Reshaping a nanobody against a YgjP-like metallopeptidase

The target, a YgjP-like metallopeptidase domain-containing protein from Dethiobacter alkaliphilus: MSFEVIRTKRKTVALIINSEGELIVRAPLQTPNSYIEDLVIKKADWIRQTQERIRERNLLYPPLLCREGEWFPYLGQDYQLEFNDYTGQIRLNDDRLLVPHGIDDVKATMILWYKSKAKEVIVKRLDLYSKRLGLEYKAMRITNASRRWGSCSTKGTVNFSWRLVMCPLQVIDYVVIHELCHLKHHNHSQEFWQTVGEYMPDYQIHRKWLADNQRIMDILQ

The starting binder, a 119-residue nanobody: EVQLVESGGGLVQPGGSLRLSCAASGFTMSLYSMSWVRQAPGKGLEWVSYINYDGSRINYADSVKGRFTISRDNSKNTLYLQMNSLRAEDTASYYCARSGLNRNYLAVWGQGTLVTVSS

Backbone model:
Amino acid sequence: MSFEVIRTKRKTVALIINSEGELIVRAPLQTPNSYIEDLVIKKADWIRQTQERIRERNLLYPPLLCREGEWFPYLGQDYQLEFNDYTGQIRLNDDRLLVPHGIDDVKATMILWYKSKAKEVIVKRLDLYSKRLGLEYKAMRITNASRRWGSCSTKGTVNFSWRLVMCPLQVIDYVVIHELCHLKHHNHSQEFWQTVGEYMPDYQIHRKWLADNQRIMDILQ
Amino acid sequence: EVQLVESGGGLVQPGGSLRLSCAASGFTMSLYSMSWVRQAPGKGLEWVSYINYDGSRINYADSVKGRFTISRDNSKNTLYLQMNSLRAEDTASYYCARSGLNRNYLAVWGQGTLVTVSS
Repeated sequence: MSFEVIRTKRKTVALIINSEGELIVRAPLQTPNSYIEDLVIKKADWIRQTQERIRERNLLYPPLLCREGEWFPYLGQDYQLEFNDYTGQIRLNDDRLLVPHGIDDVKATMILWYKSKAKEVIVKRLDLYSKRLGLEYKAMRITNASRRWGSCSTKGTVNFSWRLVMCPLQVIDYVVIHELCHLKHHNHSQEFWQTVGEYMPDYQIHRKWLADNQRIMDILQ
Repeated sequence: EVQLVESGGGLVQPGGSLRLSCAASGFTMSLYSMSWVRQAPGKGLEWVSYINYDGSRINYADSVKGRFTISRDNSKNTLYLQMNSLRAEDTASYYCARSGLNRNYLAVWGQGTLVTVSS
């Protein structure tokens, strides 16, 4: 654990974690180094917890501004935005997301690209699990939802946020299975979760992943 | 409770080697990309290395390329950094970090382990 010591005319030692998450110790001029080191050790848990809180706040989702070099998620991988003159459309190549120069509204175009990919990927997964599980849905829609990954209507329409395509394929599969299970159980009863568990025994891991990454709903608005 | 605990730091002579470990608990590491980040005394944070969830993508900062090797053992929920040919400039606290959906979002960090390279 690294920290800066600033010695000034003061009466007490203060442990300060600044807006960048850096530990700064403000101490009286004659404070022994050993006293400061012991205090930092004694407060190590508080320091770590406070730094994590500040890191989360500061890393709380700078929105993607669609600038050169930004990293965009797709199927659980990130791709670095690169503007170029040799493609006519947005495409993936290695770890790059290639975007043609000259687009008036890059963000809107990126969202349309994500929607197209979401339809392509999620329809395939939905049809696979619909057949495997014997659960027939009436219609499928890709939505702009920013508060839910998916939903299932009482009429059998399954809906998925385009943002879901940013997630790893296994997590997409969990959401697909979850919404298909609503064709049998219209609430989140014990029977519903038992059914999900029969189809995907490790579903809790993916459910946790979504909880940990719920904030991706806000990275491209 | 999600935790990352680094170990393996210490004092080493220039040209020496160390292997850092990062034990992850409270989550399944195989769903997450991971990074090593370091902070030299009095300096800002410097990204060191990145590895994606299955190890198929690995990147290094230019300052460590060819000398450091990142790896992961998902069955043990553990991340590693093998550091060879250490230099005085490598002296820093080294942090294991879990990436969100992009590598610039490092929401979960370990406490760090100190590496001192000194003759």

The site spans target helices, which carry Ile205, Trp209 and Asp212, and strands, which carry Trp71, Gln77 and Asp78. Of the nanobody's binding loops, CDR1 meets the helices, CDR2 meets the strands, and CDR3 reaches both. Numbering runs sequentially along each chain and follows no antibody scheme. Every structure and outcome here is a computer prediction, with nothing measured in a lab.

The first candidate combines Y53F in CDR2 with N104S in CDR3, and predicted binding improves. Losing its hydroxyl, binder residue 53 gives up a hydrogen bond to target Gln77 and rests against neighboring Gly76. Residue 104 only grazes target Trp71, before and after. Neither replacement can take sole credit, and both go into the current lead.

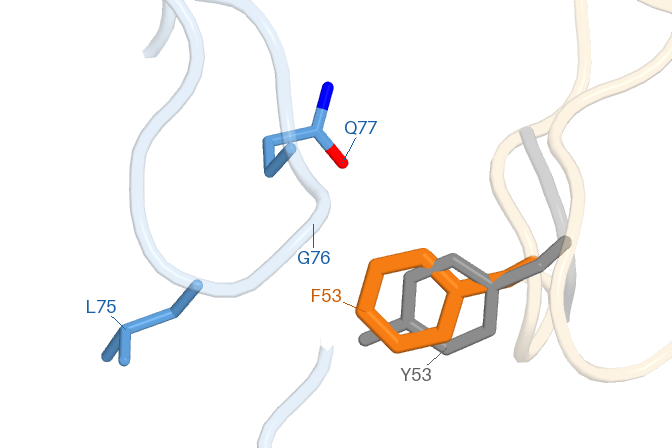
Y53F near target Leu75, Gly76 and Gln77, with the old side chain gray, the new one orange and target residues blue. Here and below, any dashes link polar atoms that lie close in one sampled model; a bond that most other predictions lack is treated as absent in the text.

N52H in CDR2 sends modelled binding far below the current lead. Binder Asn52 hydrogen-bonds to target Gln77, while the histidine version finds no reliable placement on the target. The ring may be too bulky here, and asparagine stays.

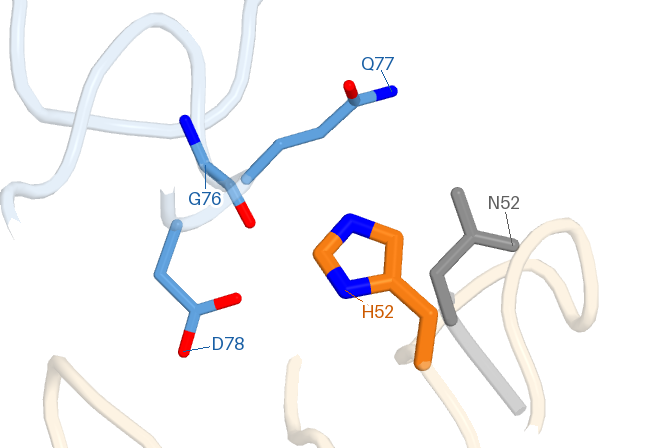
N52H beside target Gly76, Gln77 and Asp78.

L101F in CDR3 is expected to make the binder superior to the current lead. Leucine lies against target Pro73, Gly76, Trp209 and Ile216. Phenylalanine keeps Ile216 and trades the others for Arg215 and Ile219, whose hydrocarbon portions plausibly suit a broad, nonpolar ring. The replacement is carried forward.

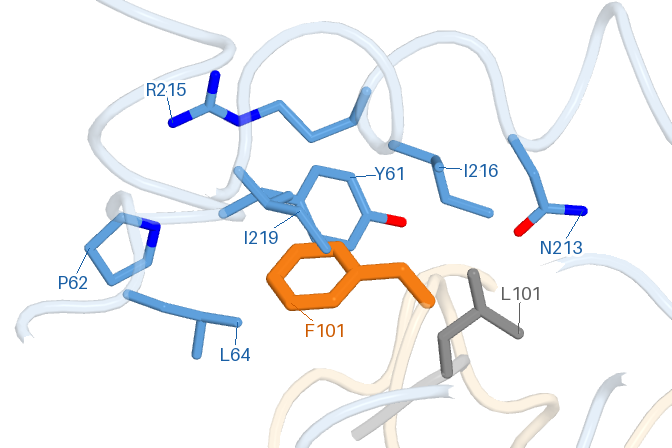
L101F with target residues including Arg215, Ile216 and Ile219.

The computed effect of Y105T, also in CDR3, is negative. Tyrosine covers target Tyr61 and Pro62, but the shorter threonine reaches only Tyr61. Target Asp212 also loses its hydrogen bond with binder Tyr32 and its salt bridge with binder Arg98, so the cost may extend beyond the replaced residue.

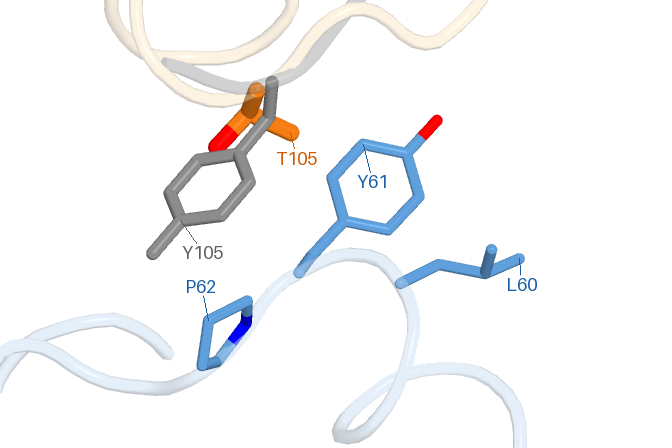
Y105T beside target Leu60, Tyr61 and Pro62.

Following S56T in CDR2, the complex shows essentially unchanged predicted binding. Serine and threonine both merely brush target Gln77, which seems to leave the extra methyl group little to do. The current lead keeps serine.

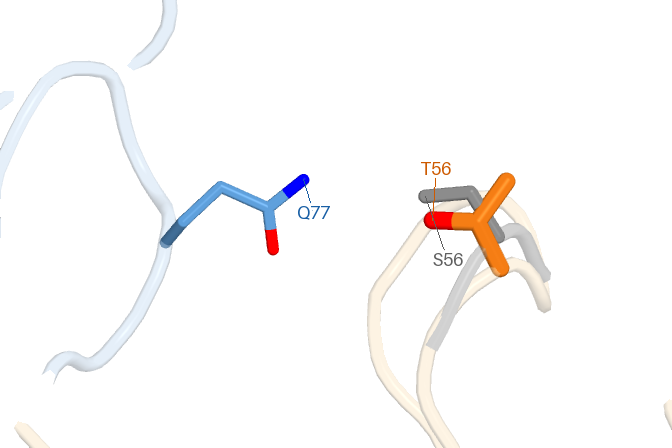
S56T next to target Gln77.

Modelled binding deteriorates after F101A in CDR3. Alanine touches target Trp209 but gives up the ring's contacts with Arg215, Ile216 and Ile219, and binder Asn102 no longer nestles against target Trp71 and Asp78. Since phenylalanine also beats leucine, this position appears to reward a large hydrophobic surface.

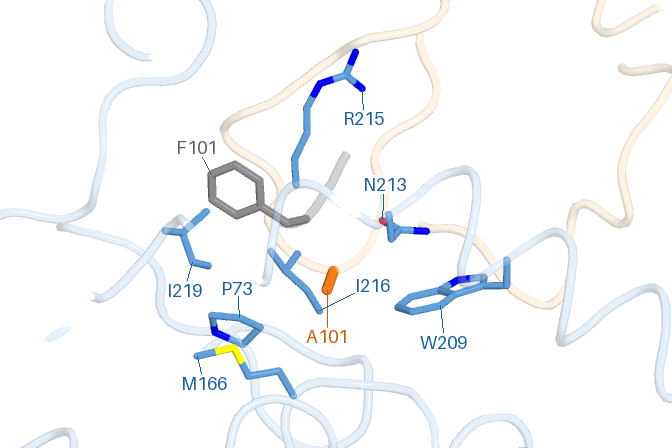
F101A with target residues including Trp209, Arg215, Ile216 and Ile219.

Pairing T28A in CDR1 with I58T in CDR2 leaves computed binding about level with the current lead. Alanine meets target Ile205 as threonine does, and binder residue 58 has no lasting target contact in either form. Neither replacement is adopted.

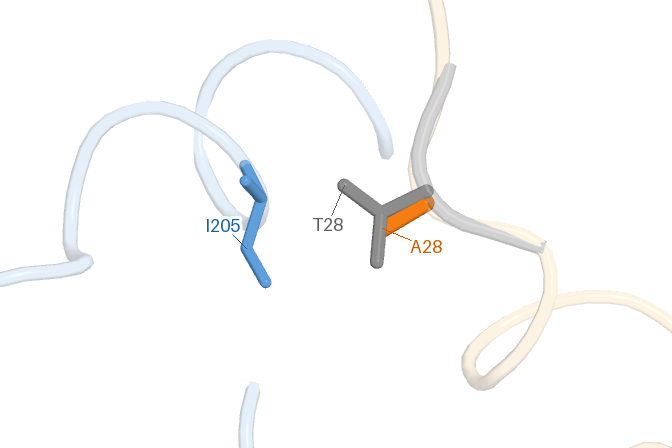
T28A next to target Ile205.

Together, Y32N in CDR1 and F53W in CDR2 are predicted to make the binder inferior to the current lead. Binder Tyr32 leans on target Trp209 and hydrogen-bonds to Asp212, whereas asparagine hardly reaches Trp209. The new tryptophan keeps contact with target Gln77 and adds a hydrogen bond to the Gly76 backbone. The lost tyrosine contacts may outweigh that gain, but this candidate cannot separate the effects.

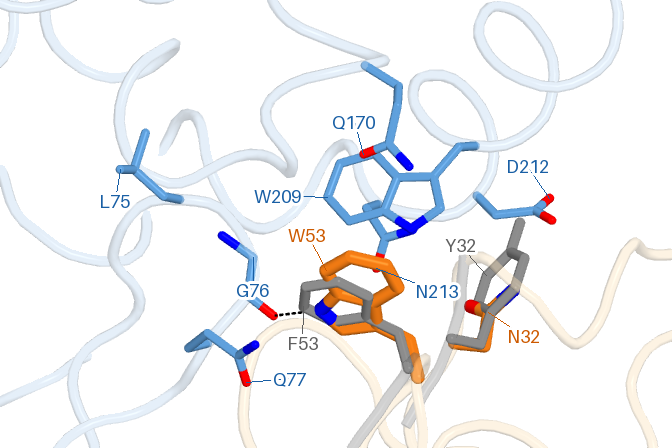
F53W and Y32N with target residues including Gly76, Gln77, Trp209 and Asp212.

G100R in CDR3 has a strongly negative effect on modelled binding. Glycine just skims target Asn213. Arginine reaches target Tyr61, but the nanobody shifts, detaching its Tyr32 and Arg98 from target Asp212 and its Phe101 from target Arg215. The original arrangement probably lacks room for such a long side chain.

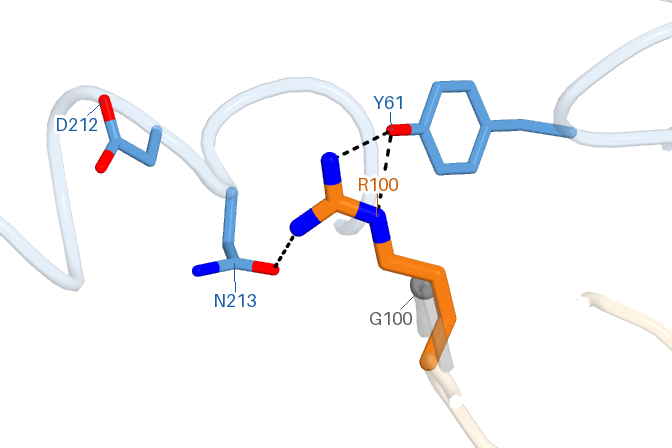
G100R near target Tyr61, Asp212 and Asn213.

Following R103F in CDR3, the complex is predicted to show severely impaired binding. Arginine lies against target Trp71 and holds Asp78 through both a salt bridge and a backbone hydrogen bond. Phenylalanine retains only the Trp71 contact, and the nanobody moves. An uncharged ring is apparently a poor substitute beside this acidic residue.

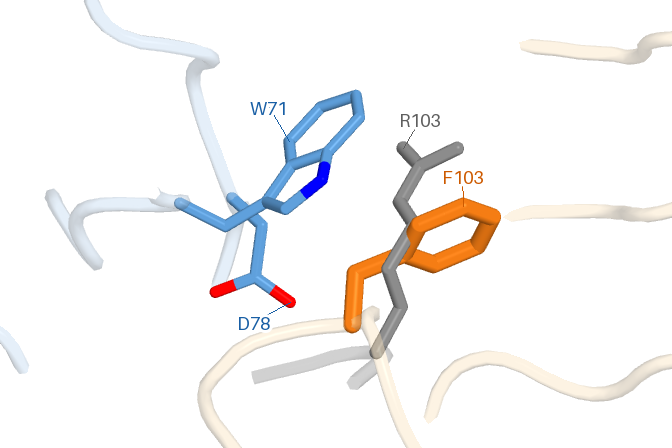
R103F beside target Trp71 and Asp78.

Computed binding deteriorates sharply after Y105L in CDR3. Leucine loses the tyrosine's hold on target Tyr61 and Pro62 and finds no stable contact of its own. Taken with the threonine result, this suggests that the flat aromatic shape matters and that hydrophobicity alone is insufficient.

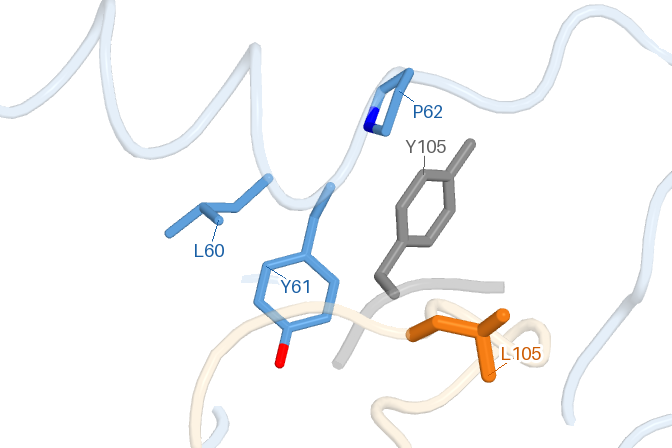
Y105L beside target Leu60, Tyr61 and Pro62.

With L31G in CDR1, expected binding is down steeply against the current lead. The backbone hydrogen bond to target Trp209 survives, but leucine's side-chain contacts with Ile205, His206 and Trp209 vanish. Uncovering that helical surface is the likely cost, and glycine may also loosen the loop.

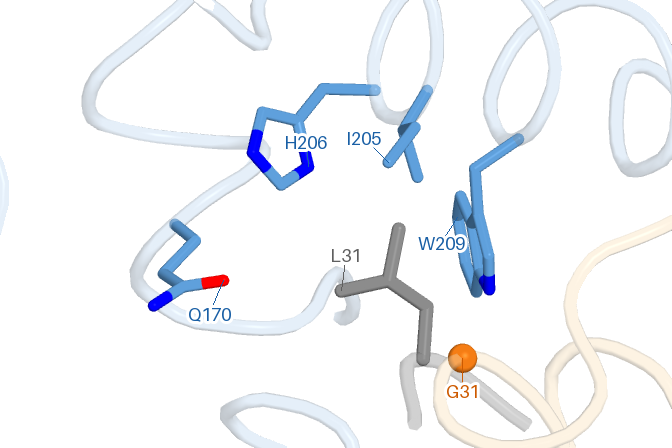
L31G near target Gln170, Ile205, His206 and Trp209.

Y50R in CDR2 is predicted to make the binder far inferior to the current lead. Tyrosine scarcely meets target Asp78, while arginine forms a salt bridge with it, so the contacts do not explain the result. One possibility is repulsion from binder Arg103, which already pairs with that aspartate.

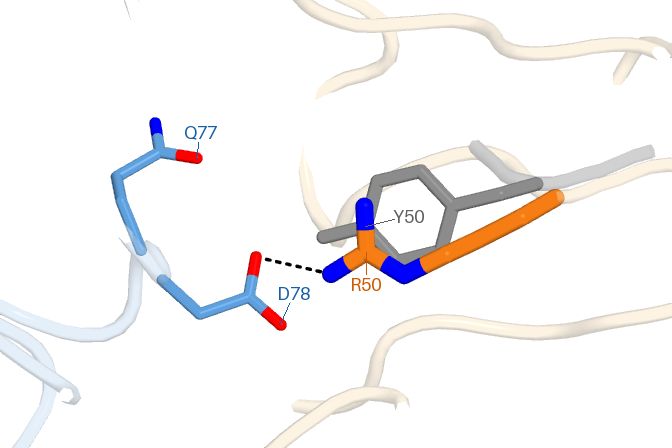
Y50R beside target Gln77 and Asp78.

The combined effect of F53T in CDR2 and N102Q in CDR3 on modelled binding is negative. Threonine swaps the ring's snug contact with target Gln77 for a hydrogen bond. Binder Asn102 fits against target Trp71 and Asp78 and hydrogen-bonds to the Trp71 backbone, but the longer glutamine makes only glancing contact. Either replacement, or both, could be responsible.

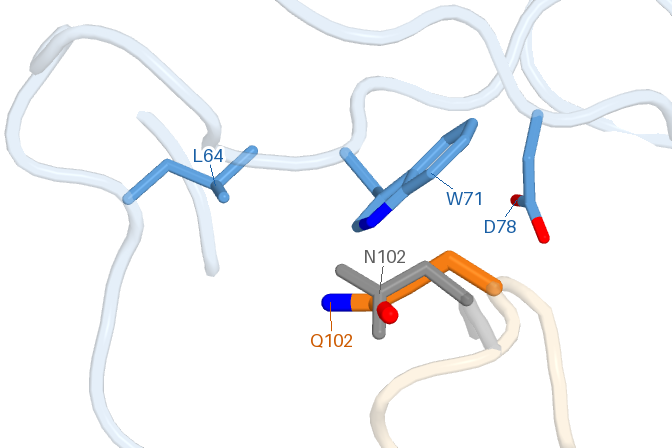
N102Q near target Leu64, Trp71 and Asp78.

Following Y32M in CDR1, predicted binding is greatly impaired, and no dependable arrangement of the complex emerges. Methionine has neither a ring to lay on target Trp209 nor a hydroxyl to offer Asp212, which may be why it cannot stand in for tyrosine.

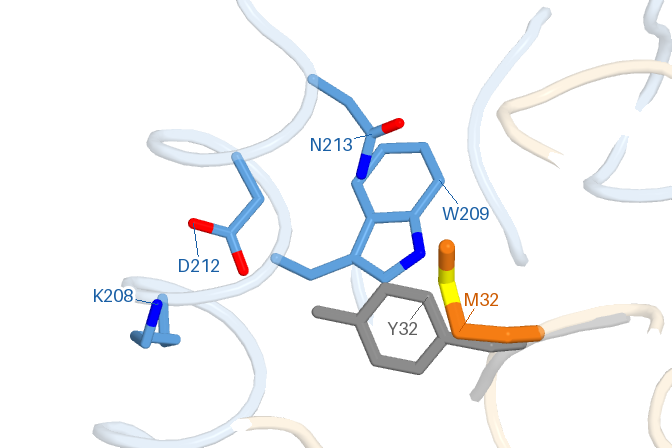
Y32M near target Lys208, Trp209, Asp212 and Asn213.

The best design overall carries Y53F, L101F and N104S. Its interface is confidently modelled, and it is predicted to bind better than the starting nanobody.

Its sequence: EVQLVESGGGLVQPGGSLRLSCAASGFTMSLYSMSWVRQAPGKGLEWVSYINFDGSRINYADSVKGRFTISRDNSKNTLYLQMNSLRAEDTASYYCARSGFNRSYLAVWGQGTLVTVSS

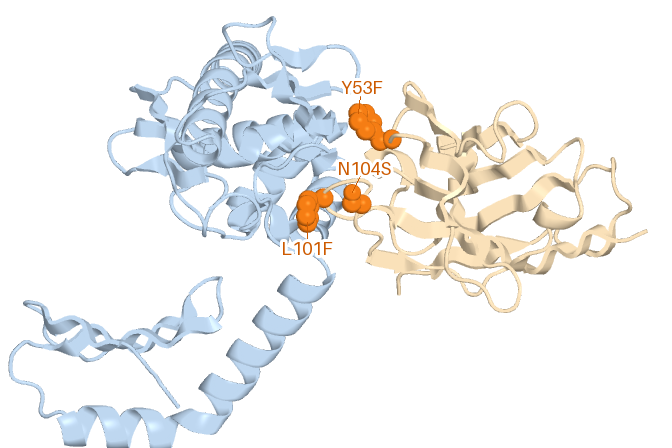
The whole final complex, with the target pale blue, the binder pale orange and the Y53F, L101F and N104S side chains as orange spheres.

On the target's helices, the predictions favor substantial hydrophobic side chains. Binder Leu31 covers target Ile205, His206 and Trp209, and binder Phe101 reaches target Arg215, Ile216 and Ile219. Binder Tyr32 supplies a ring for target Trp209 and, alongside binder Arg98, a polar partner for target Asp212. At binder position 105, an aromatic side chain appears to suit target Tyr61 and Pro62.

On the strands, they favor closely fitted polar groups: binder Arg103 paired with target Asp78, and the compact binder Asn52 bonded to target Gln77. Binder Phe53 and Asn102 belong to the favored arrangement, though neither is tested alone, and binder Arg57 contacts target Gln77, Tyr79 and Asp95 but is never varied.

Binder positions 28, 56 and 58 seem to tolerate the modest replacements tried. The predictions argue against shrinking binder residues 31 or 101, removing the rings at 32 or 105, or introducing arginine at 50 or 100, even where it makes a new contact.